Designing an antibody against a DUF5655 protein from Acidaminobacter

The target is a DUF5655 domain-containing protein from Acidaminobacter, possibly just one domain of it. The site is a surface of strands and adjoining loops that mixes hydrophobic and charged side chains.

Target sequence: MKGYRYRFNGHGFNLIKVISRIIGSNFEPVFFEDRVEFVNKDGAVFMTLFNDPDNIKLVFRVSVPKLEGVTEAHIETPDGHVNLWTYLGDKVEDAVFLSEIALANYNSHHETEA

Starting antibody Fv: VH: EVQLQQSGGELAKPGASVKMSCKSSGYDSIFFVIHWAKQAAGAGLEWIGYIALLNGYTAYNAAFKGKATLAADKSSSTAYMAAAALTSEDSAVYYCARLSSSSASYWGQGTTLTVSS VL: DVLMTQAPLTLPVSLGDQASISCRSSQALYYYGEGDFLEWYLQKPGQSPALLIYKASNRASGVPDRFSGSGSGTDFTLKISRVEAEDLGVYYCFQSFGRPFTFGGGTKLEIK

Computed backbone of the complex, before any changes:
Amino acid sequence: MKGYRYRFNGHGFNLIKVISRIIGSNFEPVFFEDRVEFVNKDGAVFMTLFNDPDNIKLVFRVSVPKLEGVTEAHIETPDGHVNLWTYLGDKVEDAVFLSEIALANYNSHHETEA
Amino acid sequence: EVQLQQSGGELAKPGASVKMSCKSSGYDSIFFVIHWAKQAAGAGLEWIGYIALLNGYTAYNAAFKGKATLAADKSSSTAYMAAAALTSEDSAVYYCARLSSSSASYWGQGTTLTVSS
Amino acid sequence: DVLMTQAPLTLPVSLGDQASISCRSSQALYYYGEGDFLEWYLQKPGQSPALLIYKASNRASGVPDRFSGSGSGTDFTLKISRVEAEDLGVYYCFQSFGRPFTFGGGTKLEIK
């Protein structure tokens, strides 16, 4: 665990658990210097795991249950708005649960991919 | 320390193909995406796409789909960009980079491609 | 696509002047709690680009404090308080919020 993700020093072990729940879906983890994006073959991102020194931070592109630590933001764009759901907390089991729900919700909205 | 070493310049005829490389060094270099960008003479930077060395995942700017192909050799920490059916409009310096919204980024030295008849 | 529009395209200055470069995106570039995914790069003649500013306002390692970034959402500004000869070159803004990732068209900082 300790040497697996030193670029996420505060929460490297939490990253392993989140990634392991998504591996084998239609989404792949793509590692940037500051974040991991979970993308499908068409380039759509359903979830981003950000590097945070004290917390697990996940931003979802689909709705997730309103657990403690979850907030919703509306972002205005020229074509309307984009909704984002952010989990900021320290409970790995909640992060994993939210990730699995986000994946299921994304797949139901995008009926063509399995 | 992260360094990106690109292959040497290429001279090609129209219709030919080219494959250039970008070797990433440093601890855990295999984990991070390698971006590619084009800069024609006197022009700005244009994002081509990226490849994740770890799993081979690629994303492309639609303008470069069908022109550019990104590949990786995980065992050597090397990213490749190939371009086919070359025209004079493909003449440019091509950069690989580890781009970040954090305190550092890393760029290769550039590979100059010249396509002339 | 997220369009990144820079102004001016060419900025002639005298050494010691203040310089100001703008970048406007066609959509907001922020994630809640992470700031704006907007970077500034300088490409000196004959060199690869180098990072100056990340997340709109943070200076990269080794960047002098005469460089400052500001703005949020769709409007961003890079300022140089006292231009030095080593600051000459082309400045690019870059967004990594939405695919495709995009550069601005560039601003060439040059001597009058």
């Amino acid at each position: 665990m300790k040497g697996y993700r030193y670029r996420f020093n505060g929460h490297g072990f939490n990253l392993i658990k989140v990634i392991s729940r998504i591996i084998g879906s239609n989404f792949e983890p793509v590692f940037f210097e500051d974040r991991v994006e979970f993308v499908n073959k068409d380039g759509a991102v359903f979830m981003t795991l950000f590097n945070d020194p004290d917390n697990i931070k996940l931003v979802f592109r689909v709705s997730v249950p309103k657990l403690e630590g979850v907030t919703e933001a509306h972002i205005e764009t020229p074509d309307g708005h984009v909704n984002l759901w952010t989990y900021l907390g320290d409970k790995v089991e909640d992060a994993v649960f939210l990730s699995e729900i986000a994946l299921a919700n994304y797949n139901s909205h995008h009926e063509t991919e399995a | 320390e992260v360094q990106l070493q690109q292959s040497g310049g290429e001279l090609a005829k129209p219709g030919a193909s080219v494959k250039m490389s970008c070797k990433s060094s440093g601890y855990d270099s295999i984990f991070f995406v390698i971006h590619w960008a084009k800069q024609a003479a006197g022009a700005g930077l244009e994002w081509i796409g990226y490849i994740a060395l770890l799993n081979g995942y690629t994303a492309y700017n639609a303008a470069f789909k069908g022109k550019a192909t990104l590949a990786a050799d995980k065992s050597s920490s090397t990213a490749y960009m190939a371009a086919a059916a070359l025209t004079s409009e493909d003449s440019a310096v091509y950069y690989c980079a580890r781009l970040s919204s954090s305190s550092a980024s890393y760029w290769g030295q550039g590979t100059t491609l010249t396509v002339s008849s | 696509d997220v369009l990144m529009t820079q102004a001016p395209l060419t900025l002639p200055v005298s050494l010691g002047d203040q310089a100001s470069i703008s970048c406007r995106s066609s959509q907001a570039l922020y994630y809640y709690g992470e700031g704006d995914f907007l970077e500034w790069y300088l490409q000196k003649p004959g060199q690869s680009p180098a990072l100056l500013i990340y997340k709109a306002s943070n200076r990269a390692s080794g960047v002098p404090d005469r460089f400052s970034g500001s703005g949020s959402g769709t409007d961003f500004t890079l300022k140089i308080s006292r231009v030095e000869a080593e600051d000459l070159g082309v400045y690019y803004c870059f967004q990594s919020f939405g695919r495709p990732f995009t550069f601005g068209g560039g601003t060439k900082l040059e001597i009058k």

Each chain is numbered sequentially, not by an antibody scheme. Antibody residues are marked VH or VL, and unmarked residues belong to the target. All structures and outcomes here come from computation, and none from experiment. Each mutant is compared with the parent, the best design up to that point.

What does VL Phe37Leu do in CDR-L1? It makes no real predicted difference, so the parent stays. The phenylalanine lies against Arg35 and Phe50, while leucine reaches only Arg35. VL Ala28 picks up a contact with Ile75, which may help offset this.

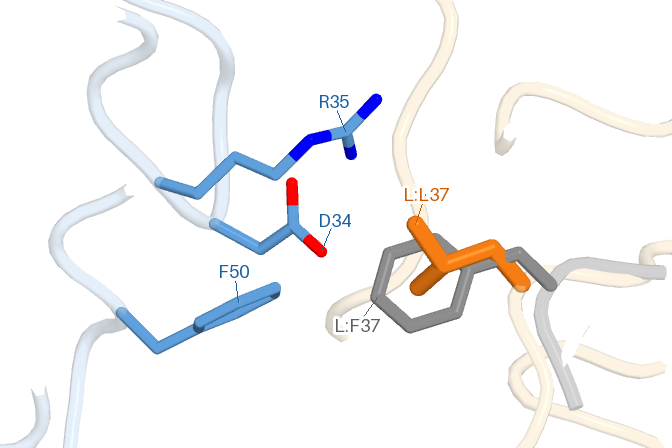
VL Phe37Leu near Asp34, Arg35 and Phe50, with the old side chain gray, the new one orange and target residues blue. Each close-up shows one of several predicted models, with close polar atoms joined by dashes; the text goes by what most predictions agree on, which may be fewer bonds.

How does VH Leu54Phe fare in CDR-H2? The prediction is about level, and the swap is dropped. Both side chains rest on Phe31, so the ring seems to add little to what leucine supplies.

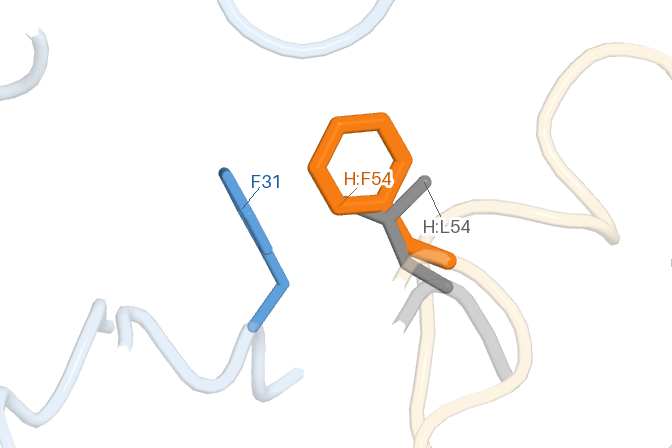
VH Leu54Phe beside Phe31.

What happens when VH Ser101Tyr is paired with VL Arg99Leu? The result is a large predicted loss, with no reliable binding pose. In the parent, the serine only grazes Asp34 and Arg35, while the arginine forms a salt bridge with Glu37. Losing that charge pair or crowding in a tyrosine could each be responsible.

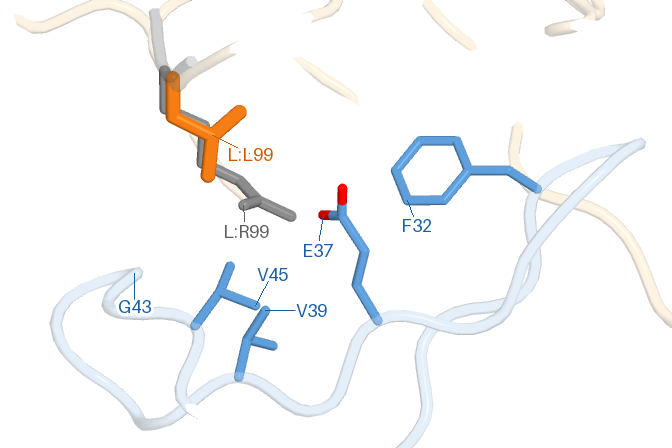
VL Arg99Leu laid onto the parent's pose, near Phe32, Glu37 and Val39.

What about VH Arg98Phe together with VL Arg99Leu? This mutant suffers a large predicted loss and cannot be placed with confidence. The arginines pair with Glu33 and Glu37 respectively, and hydrophobic replacements cannot balance those acids, though neither swap is tested alone.

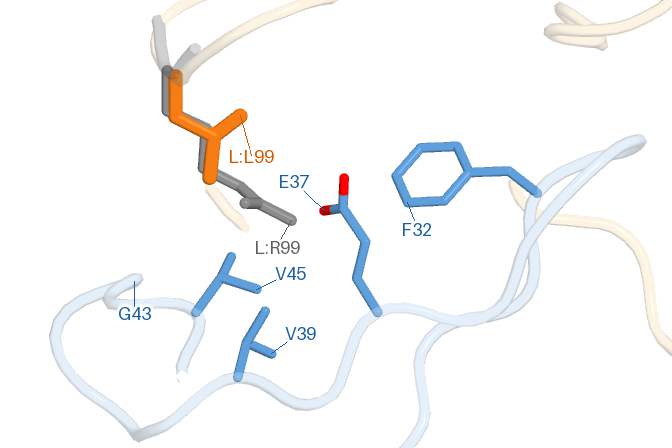
VL Arg99Leu overlaid on the parent's pose, with Glu37, Val39 and Val45.

What follows from VH Tyr57Asn in CDR-H2? It brings a predicted gain and becomes the parent. The tyrosine touches Glu28, Val30, Val39 and Asn40 and hydrogen-bonds to the Asn40 backbone, whereas asparagine keeps only Val30. The contacts do not explain the gain, but they show that touching more of the target need not be better.

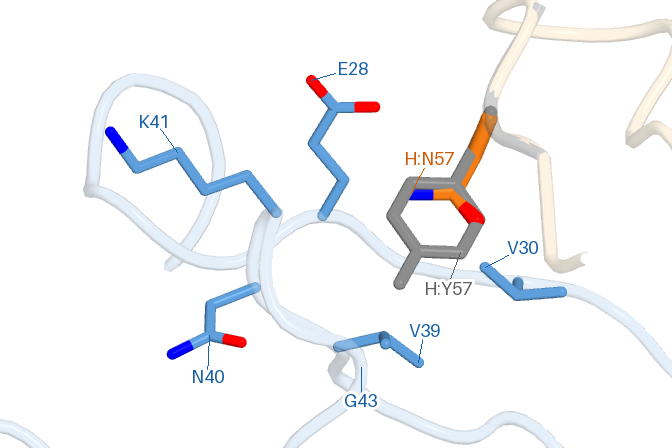
VH Tyr57Asn among Glu28, Val30, Val39 and Asn40.

How does the same loop respond to VH Tyr50Ala? A large predicted loss follows, and the pose becomes uncertain. The tyrosine covers Val30 and Phe32, a hydrophobic patch that alanine is probably too short to reach.

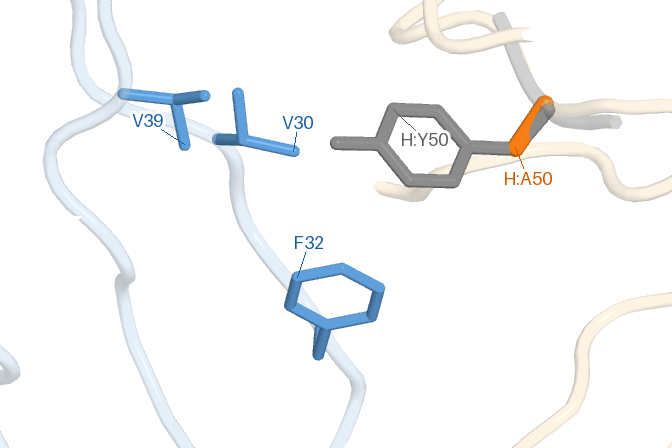
VH Tyr50Ala laid onto the parent's pose, with Val30, Phe32 and Val39.

What does VL Phe97Thr do in CDR-L3? The prediction hardly moves, and the parent stands. Either side chain merely brushes Arg61, so the phenylalanine apparently has little to give up.

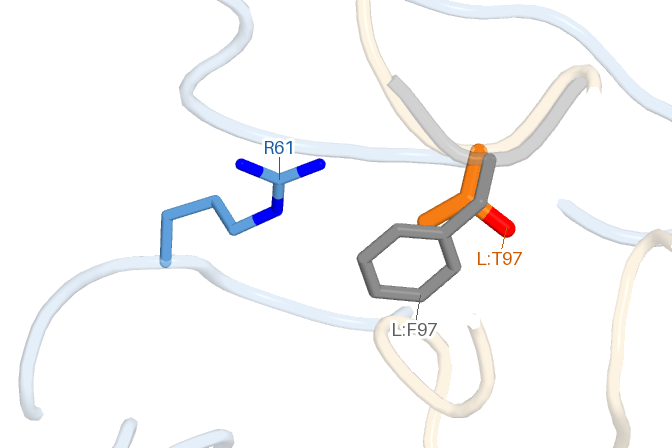
VL Phe97Thr beside Arg61.

What comes of combining VH Tyr50Thr with VL Phe37Asp? The pair gives a large predicted loss, with no dependable pose. Threonine removes the ring over Val30 and Phe32, and aspartate puts a charge where a ring meets Arg35 and Phe50. The alanine mutant suggests that shrinking VH Tyr50 could be enough, so the aspartate's share is unknown.

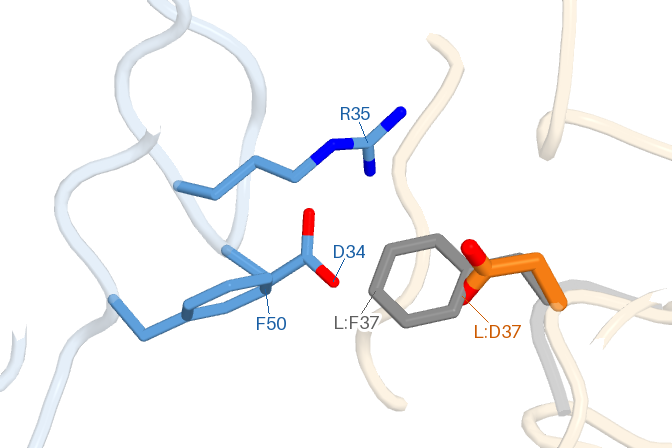
VL Phe37Asp overlaid on the parent's pose, near Asp34, Arg35 and Phe50.

How does VL Phe101Met fare in CDR-L3? It causes a large predicted loss and leaves the pose unresolved. The original ring sits against the target's Phe32. Methionine is also hydrophobic, which suggests that the flat, rigid shape matters here.

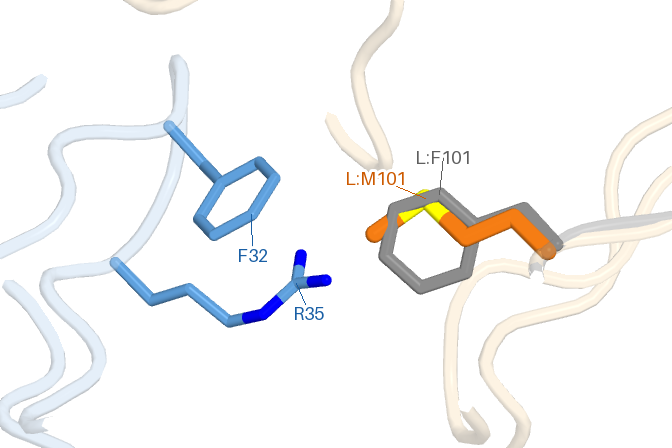
VL Phe101Met near Phe32 and Arg35.

What is the effect of VH Tyr27Trp in CDR-H1? No appreciable change is predicted, and it is set aside. The tyrosine touches Met1, while tryptophan finds no lasting partner, so that contact looks dispensable.

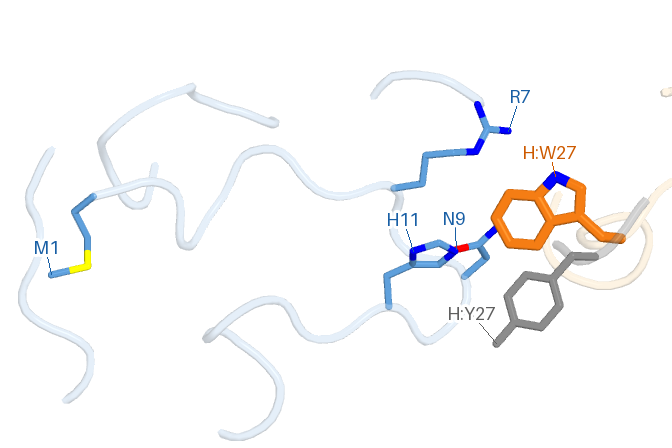
VH Tyr27Trp with Met1, Arg7, Asn9 and His11.

What do VH Phe31Ile and VL Phe97Trp do together? They yield a predicted gain, and both are carried forward. The VH phenylalanine only skims Arg7 and the target's Phe31, but isoleucine settles against the latter. The tryptophan turns a glancing touch on Arg61 into fuller contact with Arg61 and Val82. Better packing at either position could account for the gain.

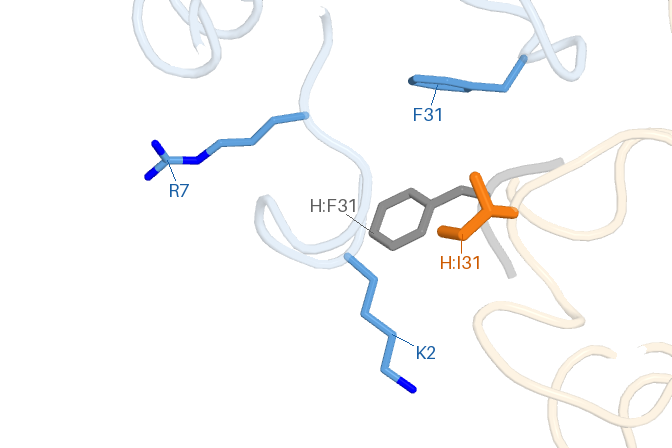
VH Phe31Ile near the target's Lys2, Arg7 and Phe31.

What happens with VL Trp97Tyr plus VL Arg99Asn? The outcome is a large predicted loss. Tyrosine lets go of Val82 and only brushes Arg35, Glu37 and Arg61, while asparagine loses the Glu37 salt bridge and holds nothing steadily. Every mutant lacking VL Arg99 fares badly, which points to that bridge, although each carries a second swap.

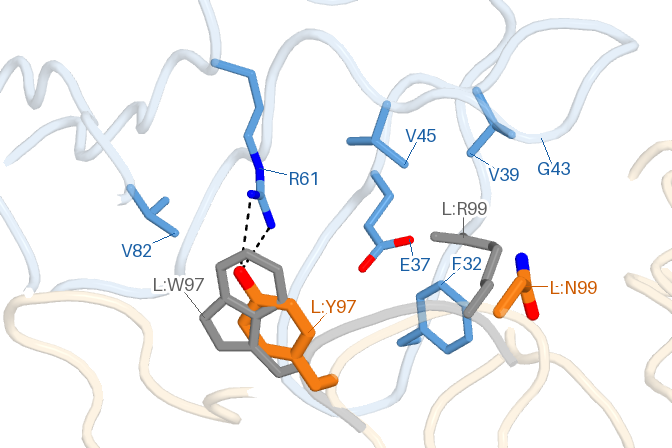
VL Trp97Tyr and VL Arg99Asn with Glu37, Arg61 and Val82.

What does VL Glu34Ile do in CDR-L1? It delivers a large predicted gain and becomes the parent. The glutamate lies against Phe50 and forms a salt bridge with Lys57, but it also sits near the like charge of Asp52. Isoleucine still touches Phe50 and Lys57. Removing the repulsion and offering a hydrophobic surface probably outweigh the lost bridge. Nearby, VL Tyr32 trades a backbone hydrogen bond to Lys57 for contact with Thr71.

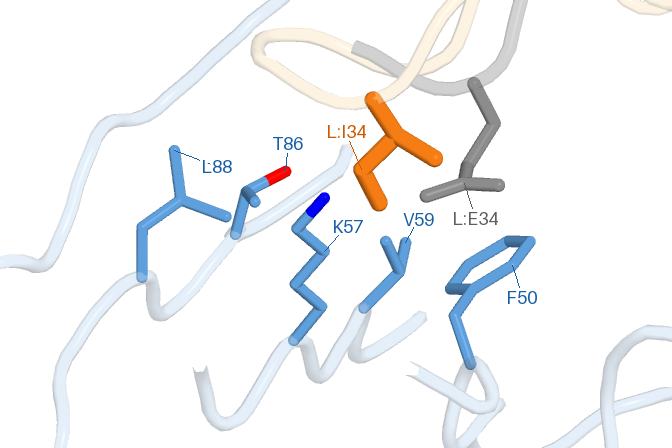
VL Glu34Ile among Phe50, Lys57, Val59 and Leu88.

How does VH Arg98Lys fare alongside VL Tyr31Asn? A large predicted loss results, and the antibody shifts on the target. Lysine keeps the positive charge but not the arginine's salt bridge to Glu33. Asparagine gives up the tyrosine's contacts with Phe50, Val59 and Leu84 and its hydrogen bond to Arg61. Neither new residue engages steadily, and their effects cannot be separated.

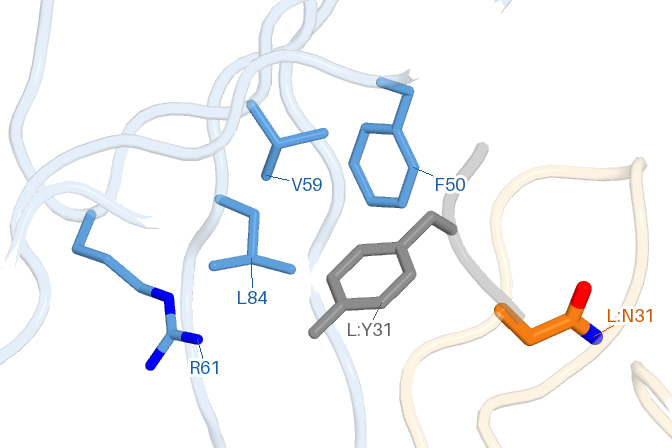
VL Tyr31Asn near Phe50, Val59, Arg61 and Leu84.

What follows from VH Phe32Leu in CDR-H1? The predicted outcome is essentially unchanged, and the parent remains. Leucine keeps the contacts with the target's Phe31, Phe32 and Glu33 and adds Tyr6, so a ring seems unnecessary here.

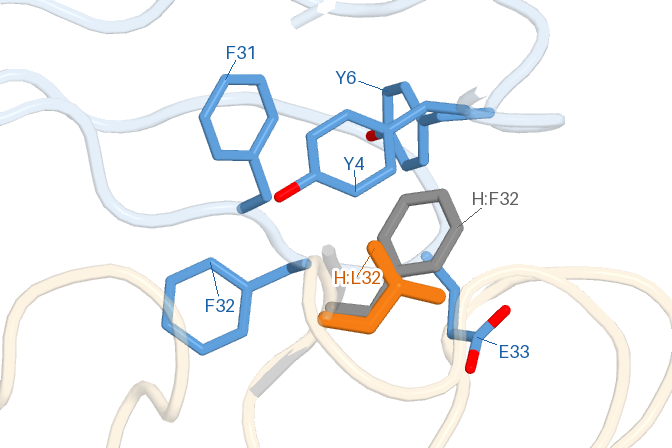
VH Phe32Leu with the target's Tyr6, Phe31, Phe32 and Glu33.

What does VH Leu54Tyr do in CDR-H2? It is predicted to be about neutral and is not kept. Tyrosine fails to hold the leucine's contact with Phe31. Together with the phenylalanine mutant, this suggests a tolerant position.

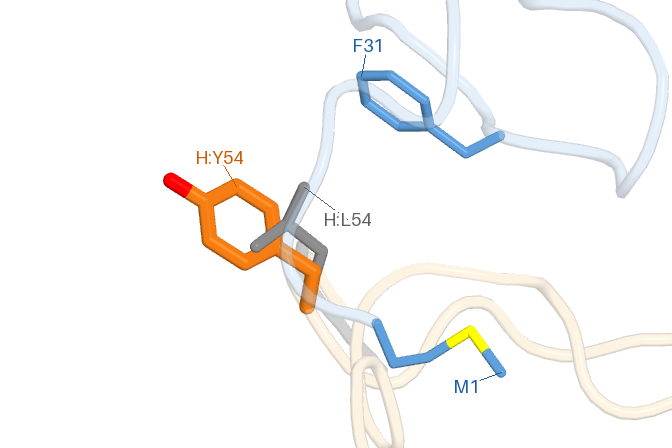
VH Leu54Tyr near Met1 and Phe31.

The best design overall carries VH Phe31Ile, VH Tyr57Asn, VL Glu34Ile and VL Phe97Trp. It shows a large predicted gain over the start, and its interface is modelled with confidence.

Final design: VH: EVQLQQSGGELAKPGASVKMSCKSSGYDSIIFVIHWAKQAAGAGLEWIGYIALLNGNTAYNAAFKGKATLAADKSSSTAYMAAAALTSEDSAVYYCARLSSSSASYWGQGTTLTVSS VL: DVLMTQAPLTLPVSLGDQASISCRSSQALYYYGIGDFLEWYLQKPGQSPALLIYKASNRASGVPDRFSGSGSGTDFTLKISRVEAEDLGVYYCFQSWGRPFTFGGGTKLEIK

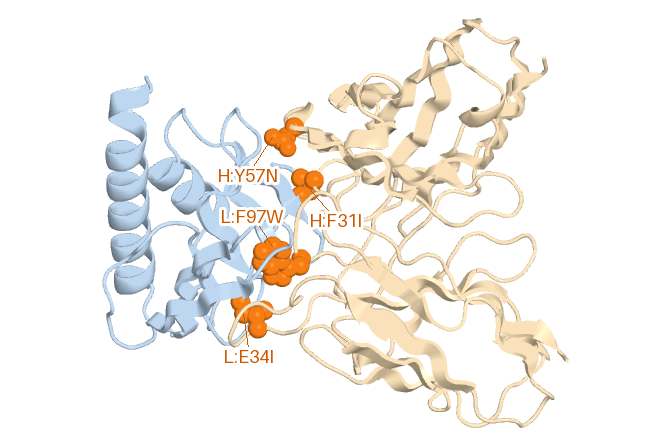
The final complex, with the target pale blue, the antibody pale orange and side chains that differ from the start as orange spheres.

For this target, the predictions favor aromatic rings around Phe32, supplied by VH Tyr50 and VL Phe101. They also favor keeping VH Arg98 opposite Glu33, VL Arg99 opposite Glu37, and VL Tyr31 across Phe50, Val59 and Leu84, though that evidence comes from paired swaps. VL position 34 does better with hydrophobic isoleucine against Phe50 and Lys57, and VH position 57 with a compact asparagine. VH Ile31 on the target's Phe31 and VL Trp97, which ends up against Ile75 and Val82, are favored as a pair. VH positions 27, 32 and 54 and VL position 37 tolerate the hydrophobic alternatives tried singly. The predictions argue against shrinking VH Tyr50, replacing the VL Phe101 ring with a flexible chain, giving up the arginine salt bridges, or leaving an acid at VL position 34 beside Asp52.